Mutating a nanobody against an IPExxxVDY family protein

Target, an IPExxxVDY family protein from Chitinophagaceae (possibly one domain of it): MKLKLDVAEMAEEFFEDAHLMGIVAPIRDYQFCWHLNQHLRFRFRVNVDLEIQMTKKNRHYYFPIYEYQEPQLYRAHYLYRNQHDGEYLLPEFRHLDYIWLTKGENIQEGLITEIAQTIRSFNGVQLVVEMTNEKIRNKEHLIF

Starting nanobody: EVQLVESGGGLVQAGGSLRLSCVASGIDGQLAAMAWYRQPPGNERDWVATIYGSATYYADSVKGRFTVSRDNAKNTLYLQMNSLEPEDTATYYCWDYGRYIWGQGTLVTVSS

Structure prediction before any mutation:
């Protein structure tokens, strides 16, 4: 008998101090991260130890995560690519190209609004939405 | 069941204006993000504009000429199209990002 309750408890703990945004932008991930770093003065870098791996019907799917830990703060930002090889990290949000997770302390509306406004200014960005975790059916796919 | 119905298309001379409407029925909550797309004859659907709350987004080809807006009391999405060009000729569709629902489309023809 498998204990599915452990996954639900992990999700509640993981997302307790977190904020999620979704982004529609047909921009390659390395170009998007370059714009983020330039305009937000962030230092997103791929973290190969955080890569999300999924297996479906003996096929492997890999979803890299770009990470930026804010200096002197207990707060970090994670950028997920929502698609790999025709499969989705969050299948219920197939229209999203990227998922942005902010995790840690002092996640205020002003911070999130400023980040969203900056992303909206990039050429090619078609949508930036705030996501509530209550409507995300597969949010355990974001856990690392 | 949610349905989107576009209207307001027609034939217009270059330089003219049209206002498209997209009425949403069967809505059981707030409209999240909504968009206009267009499909020129023989081509793929192209993104035109998006609205989410007070935020608006536009494709470069329509920026300054088109304005997307929404009336939440009427569950209606609008596209005001000014300074129309023959290249704007297309079937225009509204799209609900959250529900993955297209309307049936409304044809806009811009003659030179």
């Amino acid at each position: 008998m498998k204990l599915k309750l452990d996954v639900a408890e992990m999700a509640e703990e993981f997302f307790e101090d977190a904020h999620l945004m979704g982004i529609v932008a047909p921009i390659r991930d390395y170009q998007f991260c370059w714009h983020l770093n330039q305009h937000l003065r962030f230092r997103f870098r791929v973290n190969v130890d955080l890569e999300i791996q999924m297996t479906k019907k003996n096929r492997h799917y890999y979803f890299p995560i770009y990470e930026y830990q804010e200096p002197q703060l207990y707060r970090a930002h994670y950028l997920y690519r929502n698609q790999h090889d025709g499969e989705y990290l969050l299948p219920e949000f197939r229209h999203l190209d990227y998922i942005w997770l902010t995790k840690g302390e002092n996640i205020q509306e002003g911070l999130i609004t400023e980040i969203a406004q900056t992303i909206r200014s990039f050429n090619g960005v078609q949508l930036v939405v705030e996501m509530t975790n209550e409507k995300i059916r597969n949010k355990e796919h974001l856990i690392f | 069941e949610v349905q989107l119905v576009e209207s307001g298309g027609g034939l217009v001379q270059a330089g003219g204006s049209l206002r498209l409407s997209c009425v949403a029925s069967g809505i059981d909550g707030q409209l999240a993000a909504m968009a206009w797309y267009r499909q020129p004859p023989g081509n793929e659907r192209d993104w035109v504009a998006t609205i989410y709350g007070s935020a608006t987004y536009y494709a470069d080809s329509v920026k300054g000429r088109f304005t997307v807006s929404r009336d939440n009391a009427k569950n209606t999405l609008y596209l005001q199209m000014n300074s129309l060009e023959p290249e704007d000729t297309a079937t225009y569709y509204c799209w609900d990002y959250g529900r993955y629902i297209w309307g049936q489309g409304t044809l806009v023809t811009v003659s030179s």

The site centred on the target's strand residues Q126 to V129, flanked by helical R120 and a loop bearing R94 and H95. Initially the nanobody's CDR2 lay against the strand and its CDR3 reached the loop. All structures and binding effects here were computed, not measured. Numbering is sequential along each chain, and "the parent" means the best design so far.

1. S54E, A55Y, Y57N and G98E versus the starting design: a large predicted binding advantage to the candidate. Binder Y57 had spread over target R120 and V125 to L127 and bonded to V128's backbone; N57 instead hydrogen-bonded to the backbone of R120 and V125, a job suited to a small amide. Y55 kept alanine's contact with R120, E98 grazed the target and E54 made no lasting contact. Binder Y37 gained a bond to target Q126. All four mutations were carried forward, with their separate contributions unknown.

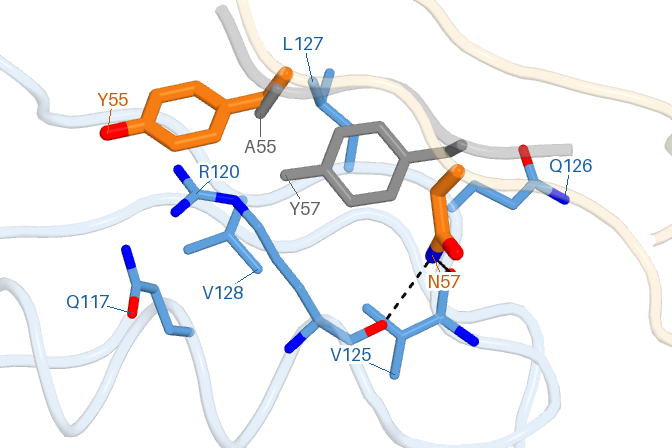
Y57N and A55Y near target R120 and V125 to V128, with old side chains gray, new ones orange and target residues blue. Only one of the repeated predictions is pictured each time, with dashes for its possible hydrogen bonds; the description keeps to bonds found in a majority of the models.

2. Benchmarked against the parent, the A33V, Y52S, N57Q and Y97H candidate ranked far lower for predicted binding. It could not be placed reliably on the target. Binder A33, Y52 and Y97 had all touched target L127, so disturbing that hydrophobic contact plausibly hurt.

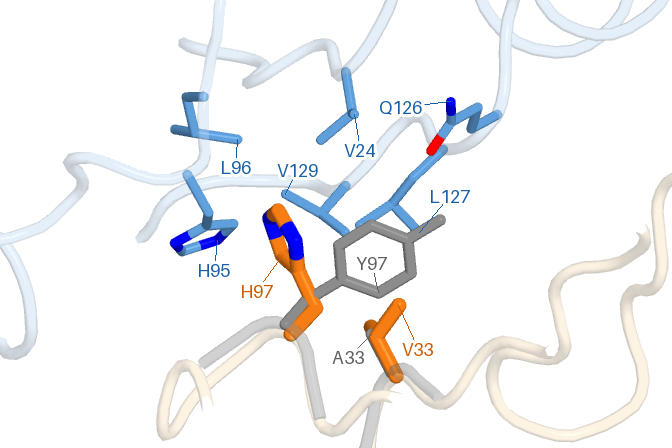
Y97H and A33V laid onto the parent's pose, near target V24, H95 and L127.

3. With Y52E, Y97T and Y100D, predicted affinity fell sharply. No dependable pose emerged. The tyrosines had covered target V24, R94, H95, L127 and V129, a partly greasy surface that smaller polar or acidic groups would probably cover poorly.

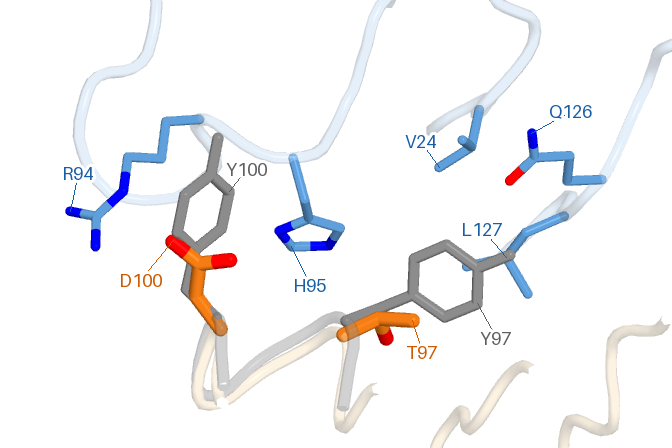
Y97T and Y100D laid onto the parent's pose, near target V24, R94 and H95.

4. The call for T50V, N57R and Y100W: predicted binding was far down. The binder's position was uncertain. Valine lacks the hydroxyl with which binder T50 had bonded to target Q126's backbone, and arginine would put a long, positive chain beside target R120.

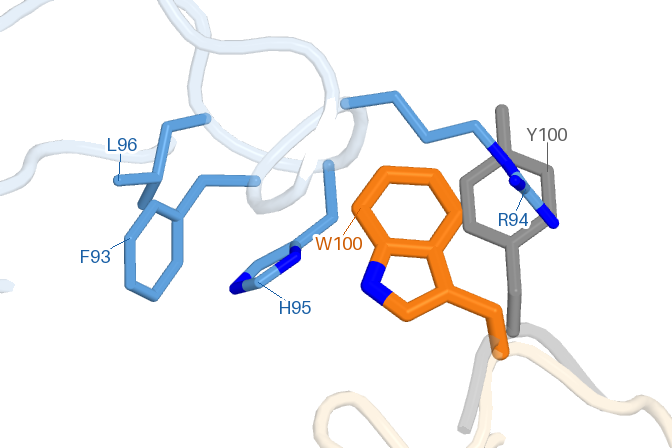
Y100W laid onto the parent's pose, near target F93 to L96.

5. The G29I, T56W and Y100K candidate showed improved predicted binding. Binder Y100 had rested on target R94 and H95, whereas K100 only brushed Y88. W56 skimmed target R120 and L127, and I29 made no lasting contact. The pose shifted, bringing binder A33 and Y52 onto target H95 and Y55 onto V129, while T50 lost Q126. The gain may have come from this reseating, and the candidate became the parent.

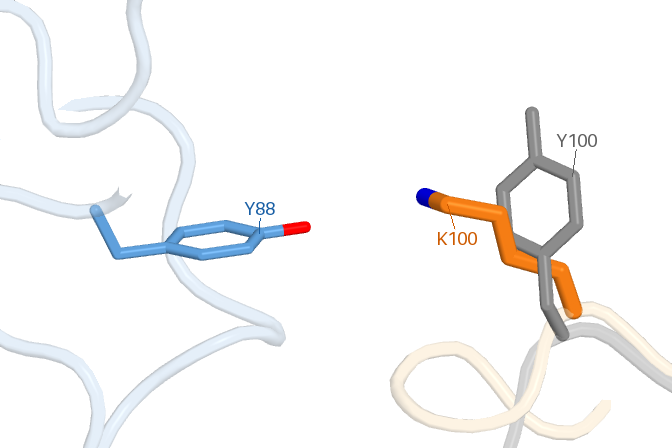
Y100K near target Y88, with the old binder laid onto the new pose.

6. Adding T50F, Y55H, Y97D and K100Y was expected to make binding much weaker. No trustworthy complex formed. Binder Y97 had lain against target V24 and H95 and bonded to Q126; aspartate would bring charge there with little covering surface. The parent stayed.

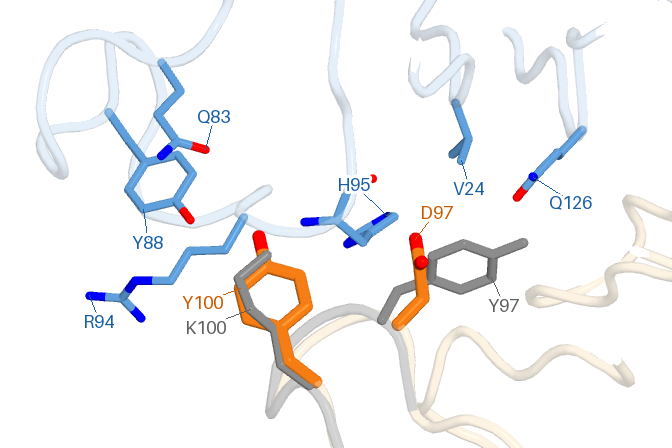
Y97D and K100Y laid onto the parent's pose, near target V24, Y88, H95 and Q126.

7. Y55M and N57E versus the parent: a large predicted advantage to the parent. Binder E57 formed a salt bridge with target R120, but N57's backbone bonds vanished, as a carboxylate cannot donate hydrogen bonds. M55 only skimmed L127 and V129, where tyrosine had sat firmly. The new charge pair apparently could not repay these losses.

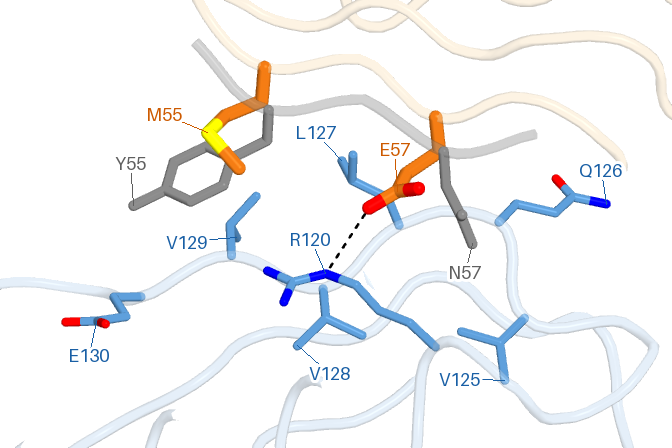
Y55M and N57E near target R120 and V125 to E130.

8. Against the parent, the Y52H, Y55I, Y97H and E98T candidate ranked far lower for predicted binding. Binder H52 and I55 both lost target L127, and T98 loosened the contact with R94. H97 bonded to target D97 and H95's backbone, while N57 traded its usual partners for Q126's backbone. Fresh polar contacts seemed a poor substitute for covering the leucine.

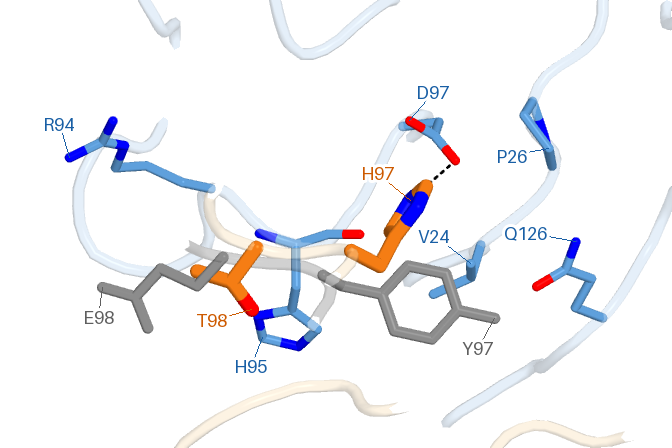
Y97H and E98T near target V24, R94, H95, D97 and Q126.

9. With A32N and E98D, predicted affinity rose. Binder position 32 made no lasting contact before or after, and D98 only grazed target R94 and H95, where E98 had leaned on R94. The contacts did not explain the gain. Both mutations were carried forward.

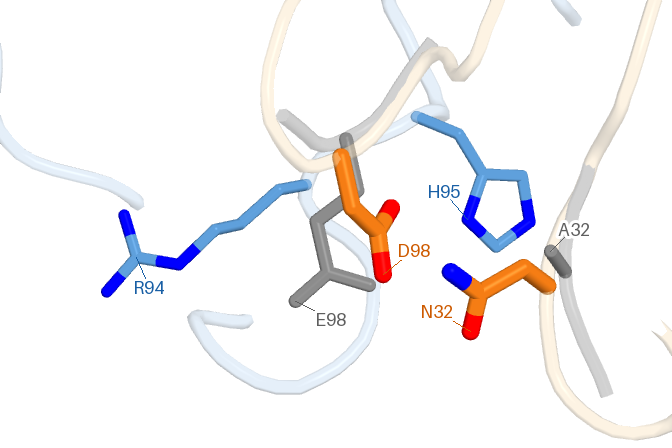
E98D and A32N, shown with target R94 and H95.

10. The call for A33L, Y52H, Y55V and W56A: predicted binding was down steeply. The candidate found no convincing placement. In the parent, Y52 and Y55 covered target L127 and V129, and Y55 also bonded to E130's backbone. Smaller replacements probably left that patch underfilled.

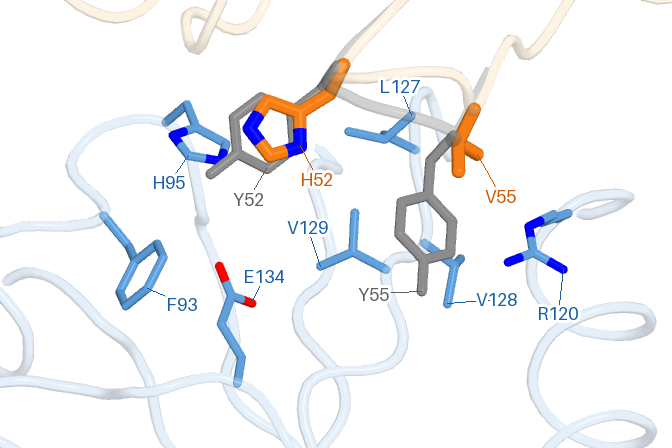
Y52H and Y55V laid onto the parent's pose, near target H95, L127 and V129.

11. The W56T, N57W and K100Q candidate showed greatly reduced predicted binding. Its pose was unresolved. Binder W56 and K100 had been marginal contacts, making the likeliest cause a bulky indole displacing N57's bonds to the target backbone.

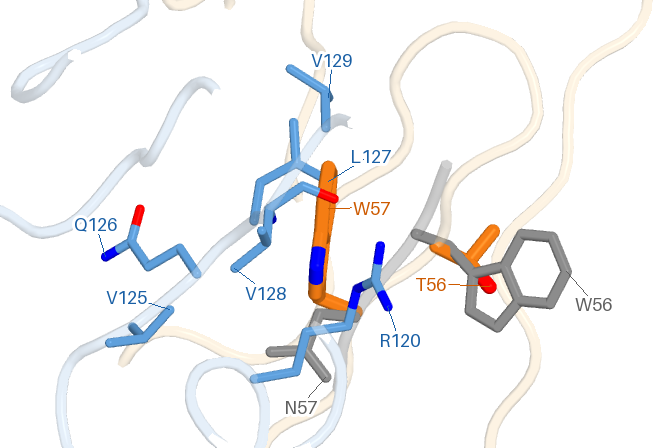
N57W and W56T laid onto the parent's pose, near target R120 and V125 to V129.

12. Adding Y52F, Y97L and K100T was expected to make binding weaker. Binder F52 kept target H95 and L127 but lost V129. L97 kept V24 and H95 but could not bond to Q126, and T100 lost touch with the target. Hydrophobic replacements thus preserved much of the packing, though the tyrosine hydroxyls may have mattered too.

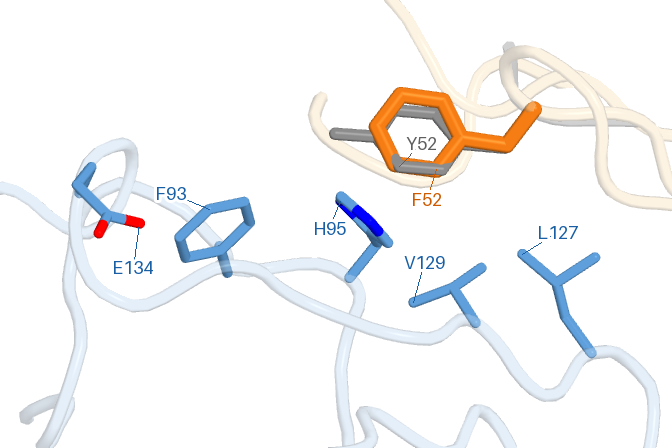
Y52F near target H95, L127 and V129.

13. Y52A, Y97V, D98G and K100R versus the parent: the predicted advantage went to the parent. Binder A52 scarcely reached target L127, V97 retained only H95, and G98 stayed peripheral. R100 formed a salt bridge with target D97, and binder W47, T50 and N57 bonded to Q126, although N57 lost its earlier backbone partners. These additions may have softened the loss of both rings.

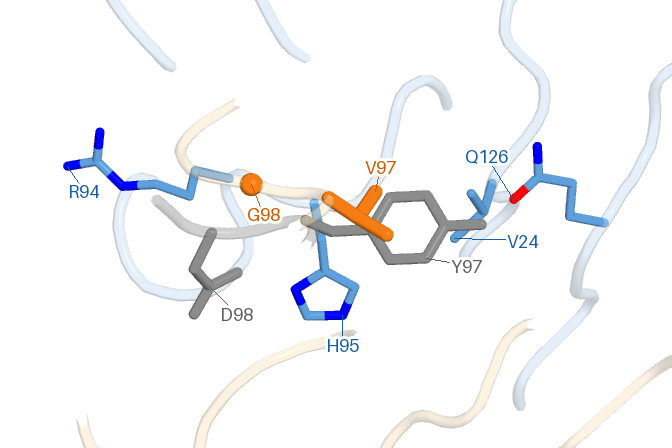
Y97V and D98G near target V24, R94, H95 and Q126.

14. Benchmarked against the parent, the E54D, Y55E, W56T and N57F candidate ranked far lower for predicted binding. No reliable arrangement was found. Binder E55 would bring charge to the target's hydrophobic strand residues, near acidic E130, and F57 had no side-chain group for hydrogen bonding.

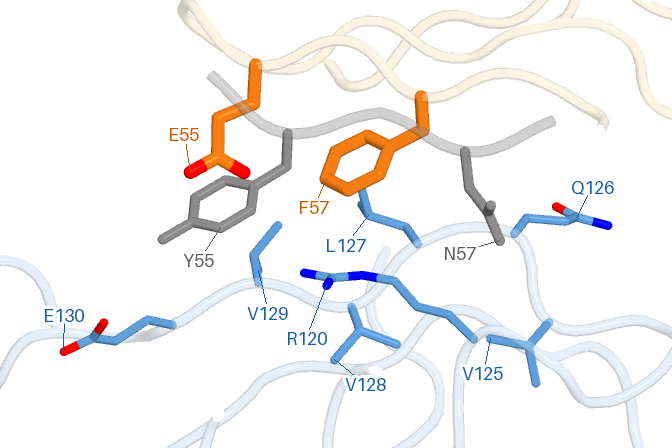
N57F and Y55E near target R120 and V125 to E130.

15. With T50Y and Y52D, predicted affinity dropped heavily. The binding mode became uncertain. Both binder positions had touched target L127, so a ring at 50 might have crowded it, while aspartate at 52 would set a charge against it.

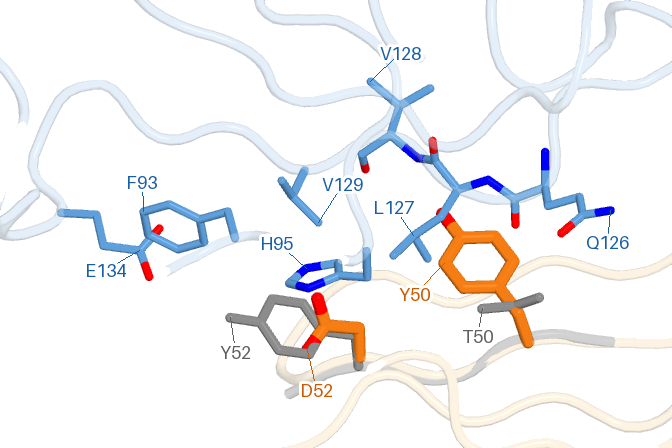
Y52D and T50Y laid onto the parent's pose, near target H95 and Q126 to V129.

16. The call for T50W, Y52I and Y55I: predicted binding was far down. Again no pose was credible. Greasiness alone seemed insufficient: isoleucine lacks tyrosine's flat face and its means of bonding to target E130's backbone, and tryptophan may have overfilled binder position 50.

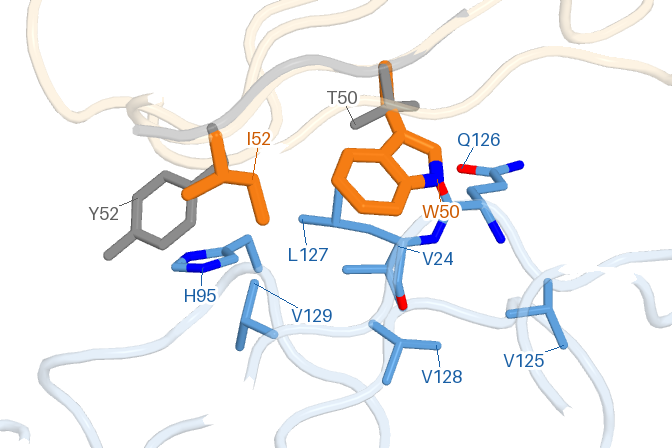
Y52I and T50W laid onto the parent's pose, near target H95 and V125 to V129.

17. The A33N, Y55F and K100S candidate showed much weaker predicted binding. The pose shifted: binder F55 left target L127, V129 and E130 for R120, N33 moved from H95 to L127, and Y52 lost H95. S100 made no lasting contact. Y55's hydroxyl may have helped hold the binder in register, though A33N could also have moved it.

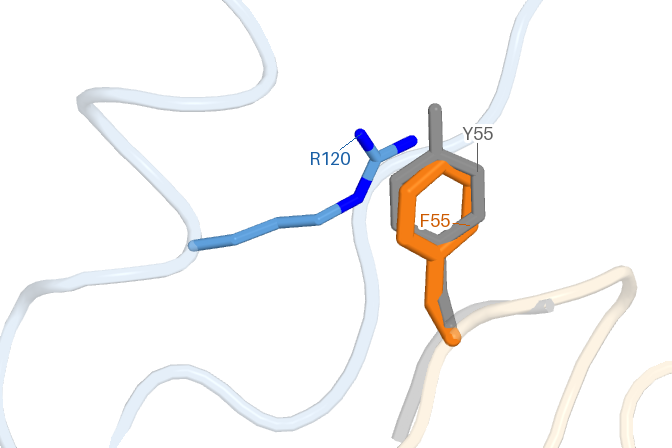
Y55F near target R120, with the old binder laid onto the new pose.

The best design was candidate 9, predicted to bind far better than the start, with a confidently modelled interface: EVQLVESGGGLVQAGGSLRLSCVASGIDIQLNAMAWYRQPPGNERDWVATIYGEYWNYADSVKGRFTVSRDNAKNTLYLQMNSLEPEDTATYYCWDYDRKIWGQGTLVTVSS

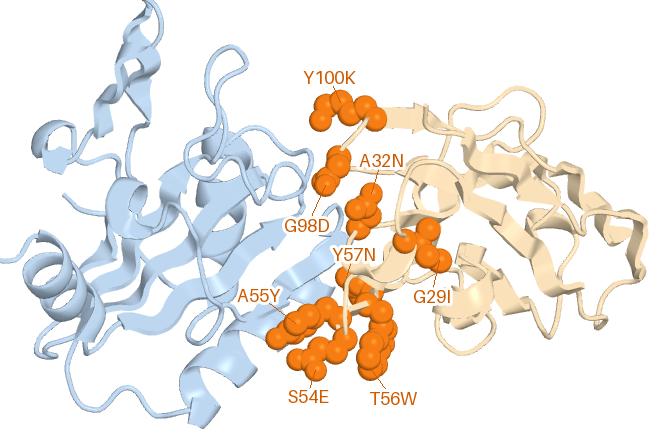
The final complex, with the target pale blue, the binder pale orange and side chains that differ from the start as orange spheres.

The predictions favored binder tyrosines at 52 and 55 to cover target L127 and V129, with Y52 also meeting H95 and Y55 bonding to E130's backbone. They favored a small amide at 57 for the backbone of target R120 and V125, and tyrosine at 97 to cover V24 and H95 while bonding to Q126. Compact A33 and T50 fitted against target H95 and L127, and framework Y37 and W47 met Q126. Binder positions 54, 56, 98 and 100 were peripheral and accepted change.

The predictions disfavored shrinking or charging the central tyrosines, adding bulk at 50 or 57, and trading packing or backbone bonds for a salt bridge. Because mutations always came in groups, each single-position preference remains an inference.